# Reading a nanobody interface on a DUF2203 protein

A phenylalanine sits on a loop of the target, a DUF2203 domain-containing protein from Chloroflexota, offering its aromatic ring to a nanobody. Nothing here was measured in a lab: the structures are computed, and so is each outcome.

Target sequence: MAKIFFTLEEAQGYINWLEEEFGAIQSLQNKINELDEKIQKVESGISLNGGGPISEQISNYSNERDDIFRLVEEKIDSIHQRGILVKSIEHALVDFPSILENKEIYLCWHGGEDEILYWHEVDVGFSGRRPL

Starting nanobody: QVQLQESGGGLVQAGGSLRLSCAVSGSSLSDYVYGWYRQAPGKQREFVASITPRDGPFYRDSVKGRFTISRDNAKNTVYLQMNSLKPEDTAVYYCNAWEDDGSQYILYPSYWGQGTQVTVSS

Here is the predicted structure of the unmutated complex.
């Protein structure tokens, strides 16, 4: 797919949607963490009890975890399909490819910022963000 | 191995101030993006502020003008000065560190402290 370049106005239009998507991703990751804790707890019981029907419990938890993991991947793919670059899931950090003075730059957004206020060169990350 | 220990939380009246500290061990402050996040009961963890080796600070809009993130390289400590506190600032506050290597999107290990409770009464 051809690279998509955003104006500031176009990129601003995505902020509310991105907040919703990263909020949903965080909820799914919390569920993954809960399932991992359940698996670990059952595995500790298997170590003490010697196995049996407990291995079916681990399989069921693992399948549920994998299904949720696929949902997270689908949400990330949806963001990428719009031409938005996810830099960090945990920090809700994205870049929008854009053009400034005939040069490709990234408009940079961090979850919790109400609007896009920063940009950086394509070979620089979050640490090098400059005000617009 | 980076380790982060928060301190400075407590109970404070609305309009008051607190300063949170995050003592960092196992790394220098120049190696990571350091930040503060908070989580109120029943809510998702949310970004508050961050500071980088080169630039920043950056803030969640609802705390701009009230909160200031800073660092003291000699003490290897990151601070969050919180002024004009409101009941909605009540949360567990977490210190966080992560490496910004400029890559497009890769899950990097992130380090979290255990949190410090801030409670703002009206």
């Amino acid at each position: 797919m051809a690279k998509i370049f955003f104006t500031l106005e176009e990129a601003q239009g995505y902020i509310n949607w991105l907040e919703e998507e990263f909020g949903a991703i965080q909820s799914l990751q919390n569920k993954i963490n809960e399932l991992d804790e359940k698996i670990q707890k059952v595995e500790s019981g298997i170590s003490l009890n010697g196995g049996g029907p407990i291995s079916e419990q681990i399989s069921n938890y693992s399948n549920e975890r994998d299904d949720i993991f696929r949902l997270v991947e689908e949400k990330i793919d949806s963001i990428h399909q719009r031409g938005i670059l996810v830099k960090s899931i945990e920090h809700a950090l994205v870049d929008f490819p854009s053009i400034l003075e005939n040069k490709e730059i990234y408009l940079c957004w961090h979850g919790g910022e109400d609007e896009i206020l920063y940009w950086h060169e394509v070979d620089v990350g979050f640490s090098g963000r400059r005000p617009l | 191995q980076v380790q982060l220990q928060e301190s400075g939380g407590g109970l404070v009246q609305a309009g008051g101030s607190l300063r949170l500290s995050c003592a960092v061990s196992g790394s220098s402050l120049s190696d990571y993006v350091y930040g503060w996040y908070r989580q109120a009961p029943g809510k998702q963890r949310e970004f508050v502020a961050s500071i980088t080796p080169r630039d920043g600070p950056f803030y969640r809009d609802s705390v701009k003008g009230r909160f200031t993130i800073s660092r003291d390289n000699a003490k290897n400590t990151v601070y969050l000065q919180m002024n004009s506190l409101k009941p909605e600032d009540t949360a567990v506050y977490y210190c966080n560190a992560w490496e910004d290597d400029g890559s497009q999107y890769i899950l990097y290990p992130s380090y979290w402290g255990q949190g410090t409770q801030v409670t703002v009464s009206s």

Numbering is sequential along each chain, with no antibody scheme. That phenylalanine is the target's F126, met by the binder's V33, T52, F58, W98 and D100 from all three binding loops (CDRs). The binder's framework reaches the target's Q26, E90, H91 and H110.

Every change is in the binder. Each variant is built on and compared with the current lead, initially the starting nanobody.

## 1. S50Y + R54K

With S50Y + R54K, the modelled interaction gets weaker. In CDR2, S50 only grazes the target's F126, and R54 its S127. The variant has no reliable pose, so crowding by the larger tyrosine is only a guess. The starting nanobody remains the lead.

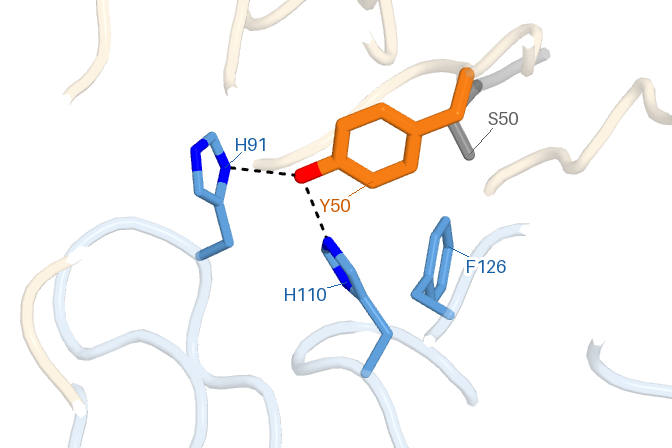
S50Y near the target's H91, H110 and F126, with the old side chain gray, the new one orange and target residues blue. Here and below, any dashes link polar atoms that lie close in one sampled model; the text counts only contacts that most of the models share.

## 2. R54I + F58Y + G102P + Y105G

R54I + F58Y + G102P + Y105G is predicted to stabilize the complex, and all four changes carry forward. Y58 keeps its ring against the target's Y118, F126 and R129 and adds a hydrogen bond to the R129 backbone. P102 settles against the target's V124 and G125, perhaps stiffening CDR3, while the binder's S110 gains a hydrogen bond to the target's H91. Position 105 gives up the target's V86 and K87, and position 54 stays peripheral. No single change can take the credit.

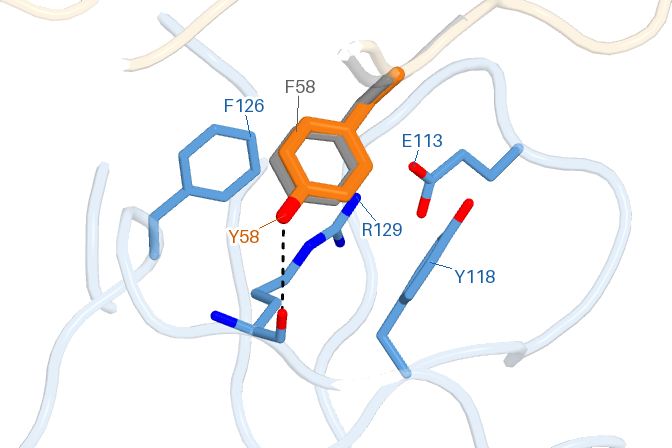
F58Y beside the target's Y118, F126 and R129.

## 3. D100N + S110T

D100N + S110T makes the modelled interaction much weaker. In the current lead, CDR3's D100 hydrogen-bonds to the target's F126 and S127 backbone and the S127 side chain, while the binder's S110 bonds to the target's E90 and H91. Asparagine replaces an acceptor oxygen with a donor, which may spoil the D100 network, but the variant's placement is too uncertain to tell.

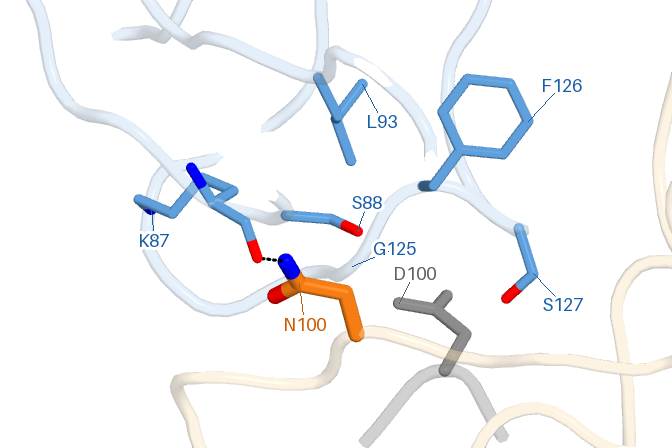
D100N by the target's G125, F126 and S127.

## 4. D100N + P102F + L107T + S110L

D100N + P102F + L107T + S110L is predicted to destabilize the complex greatly. Besides altering D100, it removes the hydroxyl that binder S110 offers the target's E90 and H91, and puts a smaller, polar residue where L107 meets the target's I89. With no dependable pose, these possible costs cannot be separated.

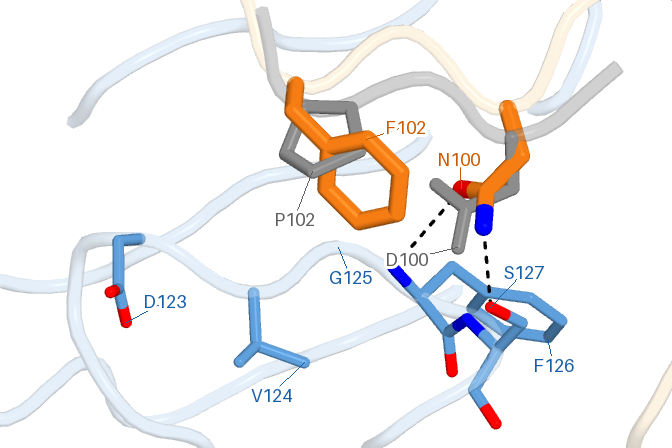
D100N + P102F along the target's loop from D123 to S127.

## 5. T52K + D55E + D100N + Y108R

The modelled interaction is much weaker with T52K + D55E + D100N + Y108R, and no convincing pose emerges. Binder D55 and Y108 are marginal contacts, whereas T52 rests on the target's F126 and S127, where a long lysine may fit poorly. D100N recurs, again mixed with other changes.

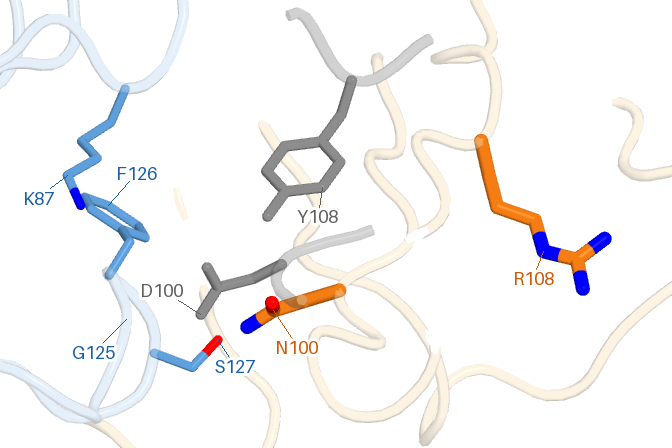
D100N + Y108R, laid onto the earlier design's pose, near the target's K87, F126 and S127.

## 6. I54G + L107F

With I54G + L107F, the modelled interaction gets stronger, and this variant becomes the current lead. L107 lay against only the target's I89; F107 also reaches its helix residues F69, V72 and I76. The neighboring binder I106 gains contact with the target's I76 and a backbone hydrogen bond with its I89.

Binder S110 trades its bond to the target's H91 for an extra one to E90, and P102 leaves the target's V124. Since position 54 merely loses a faint contact, the likeliest explanation is the larger ring covering more hydrophobic surface.

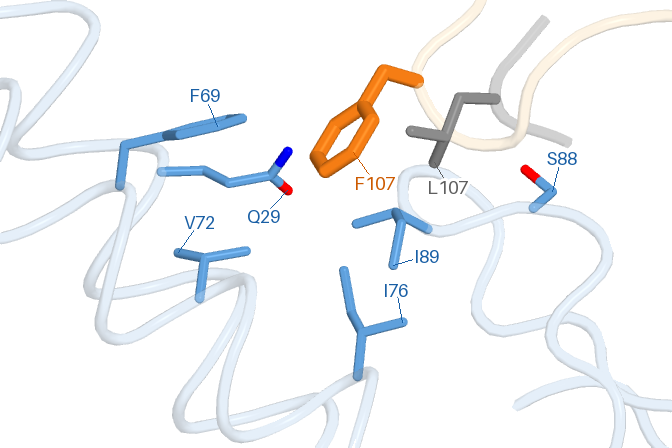
L107F among the target's F69, V72, I76 and I89.

## 7. Y58L + P102G + F107R + Y108H

Y58L + P102G + F107R + Y108H is predicted to destabilize the complex severely. It removes the binder's ring from the target's Y118, F126 and R129, and puts a charge where F107 meets the hydrophobic patch. Either could be costly, though the pose is too uncertain to show which.

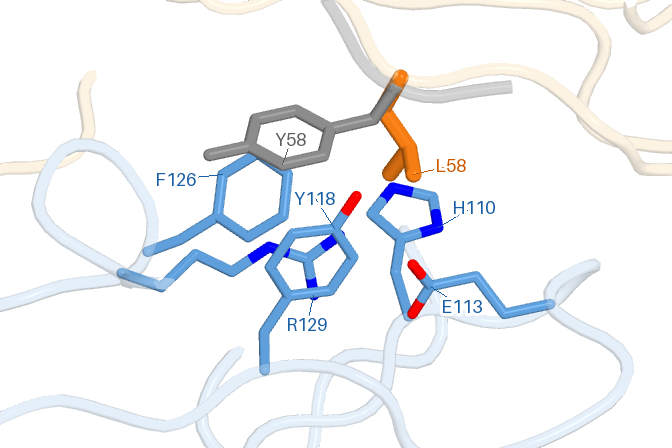
Y58L near the target's Y118, F126 and R129.

## 8. T52A + I106L

T52A + I106L leaves the modelled interaction much weaker. A52 keeps the target's S127 but loses F126. L106 retains the target's V86 and I89 but loses I76, K87 and the backbone bond to I89, and binder F107 slips off the target's V72 and I76. Leucine branches farther from the backbone than isoleucine, which may unsettle this stretch of CDR3, although T52A could share the blame.

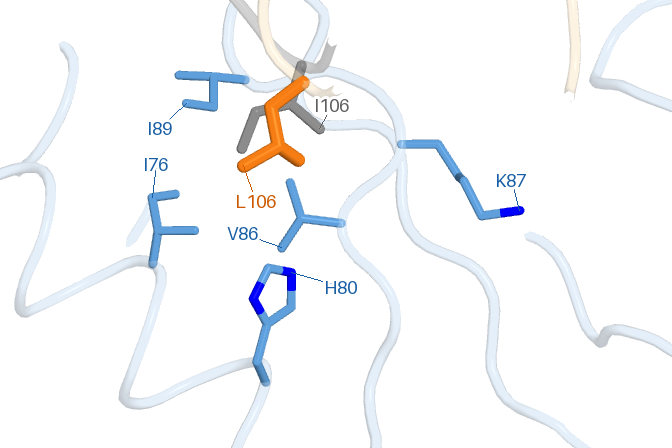
I106L beside the target's I76, V86, K87 and I89.

## 9. S50E + T52S + Y58G + D100E

A large destabilization is predicted for S50E + T52S + Y58G + D100E, which has no reliable pose. All four positions border the target's F126. Glycine removes an entire ring, and glutamate at 100 keeps the charge but may overshoot the hydrogen bonds that aspartate makes.

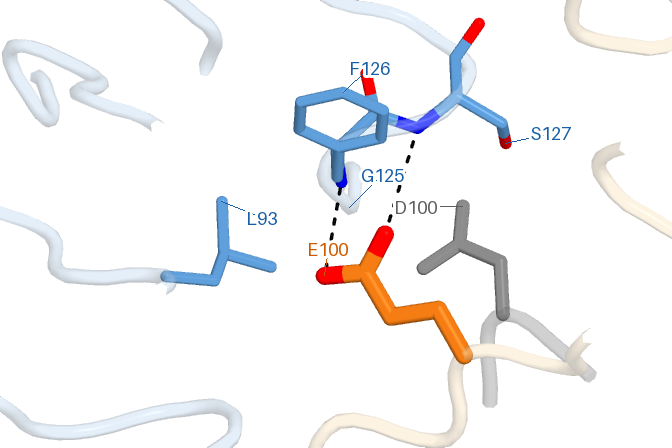
D100E near the target's G125, F126 and S127.

## 10. D100L + S110Q

With D100L + S110Q, the modelled interaction weakens sharply. Leucine's side chain cannot hydrogen-bond to the target's F126–S127 loop, and glutamine may be too long to replace serine beside the target's E90. Both ideas rest on the current lead's contacts, since the variant cannot be placed with confidence.

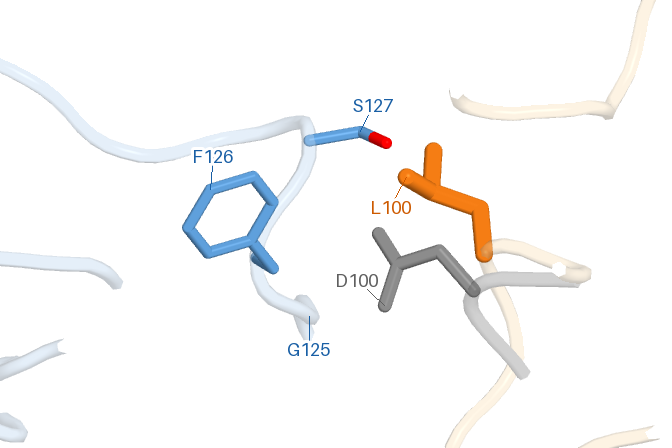
D100L, laid onto the earlier design's pose, by the target's G125, F126 and S127.

## 11. S50R + T52V + Y59M + S110K

S50R + T52V + Y59M + S110K is predicted to destabilize the complex greatly, leaving no trustworthy pose. Lysine might seem a natural partner for the target's E90, but any attraction fails to rescue this combination. Arginine may also be too bulky where the binder's small S50 brushes the target's F126.

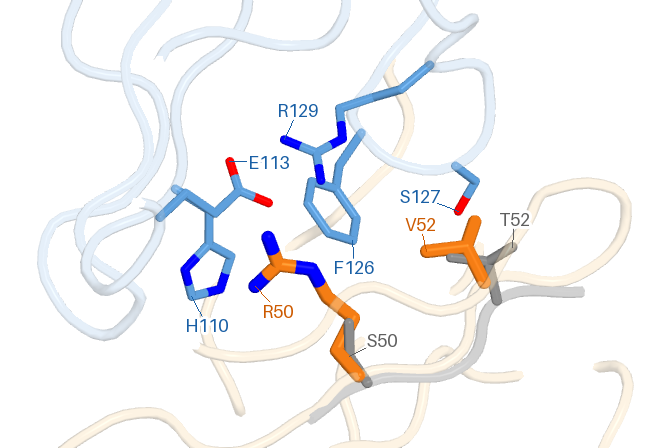
S50R + T52V, laid onto the earlier design's pose, near the target's H110, F126 and R129.

## 12. L29V + G54V + Q104S + F107Y

The modelled interaction becomes much weaker with L29V + G54V + Q104S + F107Y. The first three positions have little or no target contact before or after. Y107 keeps only the target's I89, losing F69, V72 and I76, and binder I106 loses its backbone bond to the target's I89. Tyrosine's hydroxyl plausibly fits badly against this nonpolar patch.

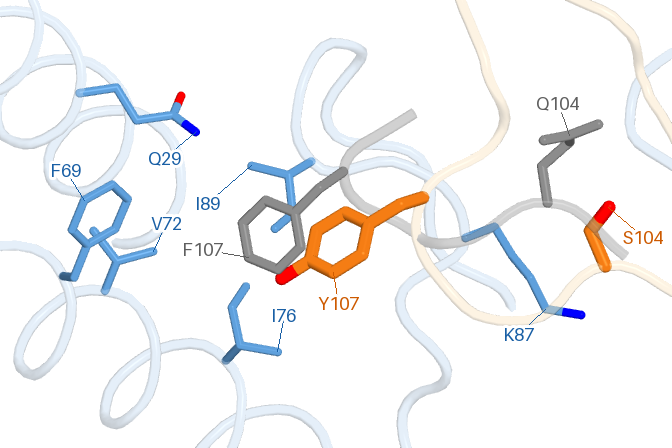
F107Y + Q104S, with the target's F69, V72, I76 and I89.

## 13. N96G + D100F + I106L + F107Y

N96G + D100F + I106L + F107Y is predicted to be strongly destabilizing. Phenylalanine cannot make D100's side-chain hydrogen bonds to the target's F126 and S127, while I106L and F107Y alter the pair covering the target's I76 and I89. No firm pose is available to apportion the damage.

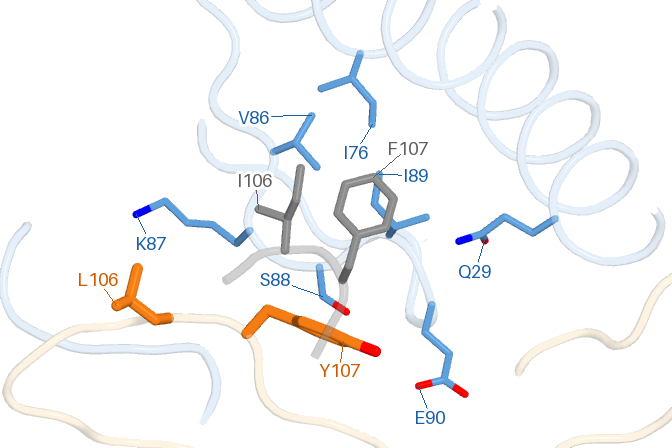
I106L + F107Y, laid onto the earlier design's pose, near the target's I76, V86 and I89.

## 14. P53V + I106T

P53V + I106T makes the modelled interaction far weaker. Position 53 has no stable contact either way. T106 keeps the target's V86 and K87 but loses I76 and I89, including the backbone bond, and the unchanged binder F107 leaves the target's F69, V72 and I76. Threonine branches like isoleucine but is smaller and polar, suggesting that a hydrophobic residue here helps seat its neighbor.

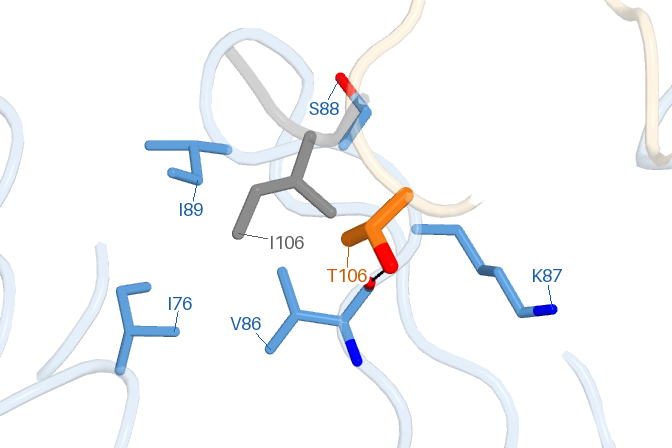
I106T beside the target's I76, V86, K87 and I89.

## 15. Y34T + Y58F

Y34T + Y58F is predicted to stabilize the complex and becomes the current lead. CDR1 position 34 has no lasting target contact in either form, and F58 meets the target's Y118, F126 and R129 just as Y58 does. The tyrosine's earlier hydrogen bond was already absent, so its hydroxyl seems dispensable. The contacts do not explain the gain.

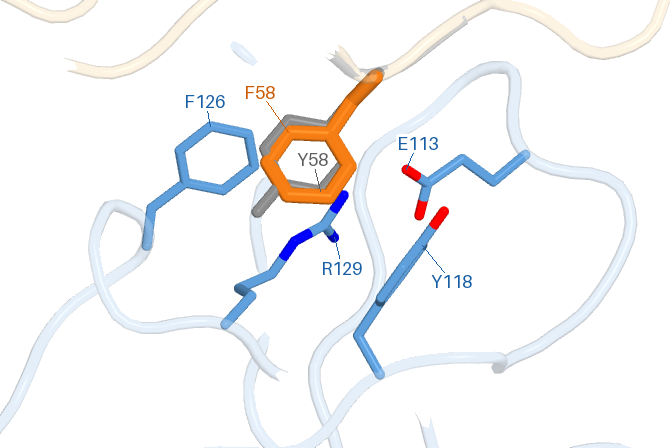
Y58F against the target's Y118, F126 and R129.

## 16. D55K + F107S

With D55K + F107S, the modelled interaction gets much weaker. K55 lies closer against the target's S127 and G128, and S107 makes a backbone bond with its K87. However, position 107 abandons the hydrophobic patch, and binder I106 loses the target's I76 and its bond to I89. The new contacts apparently cannot replace the ring.

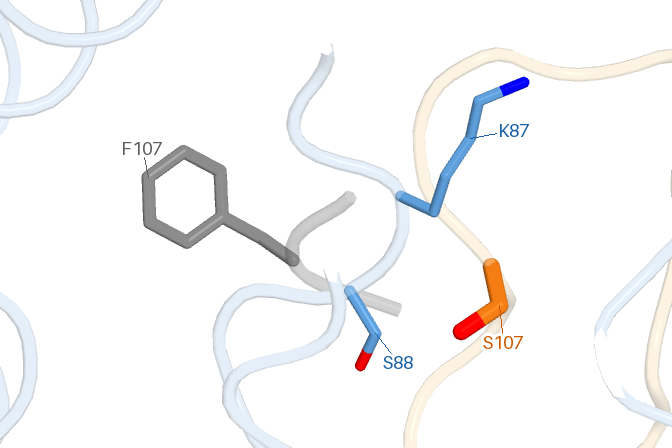
F107S, with the old binder laid onto the new pose, near the target's K87 and S88.

## 17. P57T + F58Y + D101P + F107N

P57T + F58Y + D101P + F107N is predicted to destabilize the complex. Y58 keeps the same partners, and positions 57 and 101 have little or no target contact. N107 only skims the target's K87, S88 and I89, while binder I106 loses the target's I76 and I89. A polar residue at 107 again seems to loosen both positions.

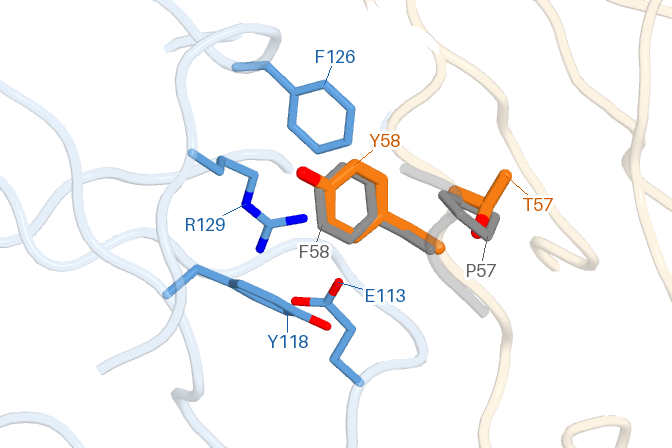
F58Y + P57T, with the target's Y118, F126 and R129.

## 18. G105H + I106V

G105H + I106V leaves the modelled interaction essentially unchanged, so the current lead stays. Position 105 makes no steady contact either way. V106 loses the target's I76 but keeps V86, K87, I89 and the backbone bond. Valine is both nonpolar and branched next to the backbone, a combination that leucine and threonine lack, which may explain why it is tolerated.

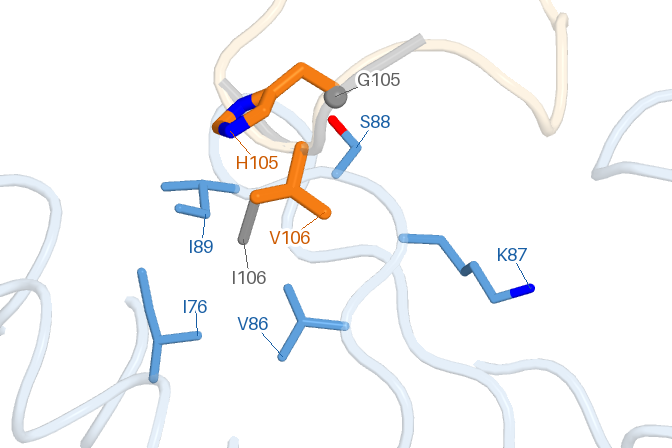
I106V + G105H, with the target's I76, V86, K87 and I89.

## What this target wants from a binder

The best design is variant 15, with a confidently modelled interface and a predicted interaction far stronger than the start's. Its net changes are Y34T + R54G + G102P + Y105G + L107F.

Final nanobody: QVQLQESGGGLVQAGGSLRLSCAVSGSSLSDYVTGWYRQAPGKQREFVASITPGDGPFYRDSVKGRFTISRDNAKNTVYLQMNSLKPEDTAVYYCNAWEDDPSQGIFYPSYWGQGTQVTVSS

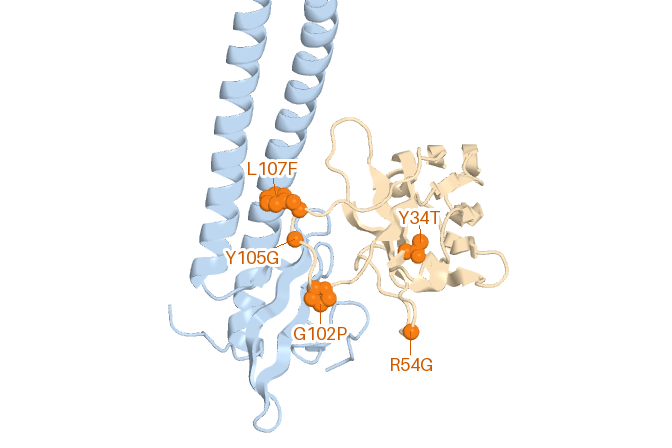
The final complex, with the target pale blue, the binder pale orange and side chains that differ from the start as orange spheres.

At the target's hydrophobic patch of F69, V72, I76 and I89, the predictions favor phenylalanine at binder position 107, beside isoleucine or valine at 106, whose backbone pairs with the target's I89.

Around the target's F126, they favor aspartate at binder position 100 for hydrogen bonding, an aromatic ring at 58, and compact S50 and T52. A small hydroxyl-bearing serine at binder position 110 suits the target's E90. These preferences are inferred, since no variant changes just one residue. The binder's V33, W98 and framework contacts, including Y37, Q44, F47, D61 and W112, also carry the interface but go untested.

The predictions argue against polar or charged side chains at binder position 107, even tyrosine, against leucine or threonine at 106, and against replacing D100, even with asparagine or glutamate.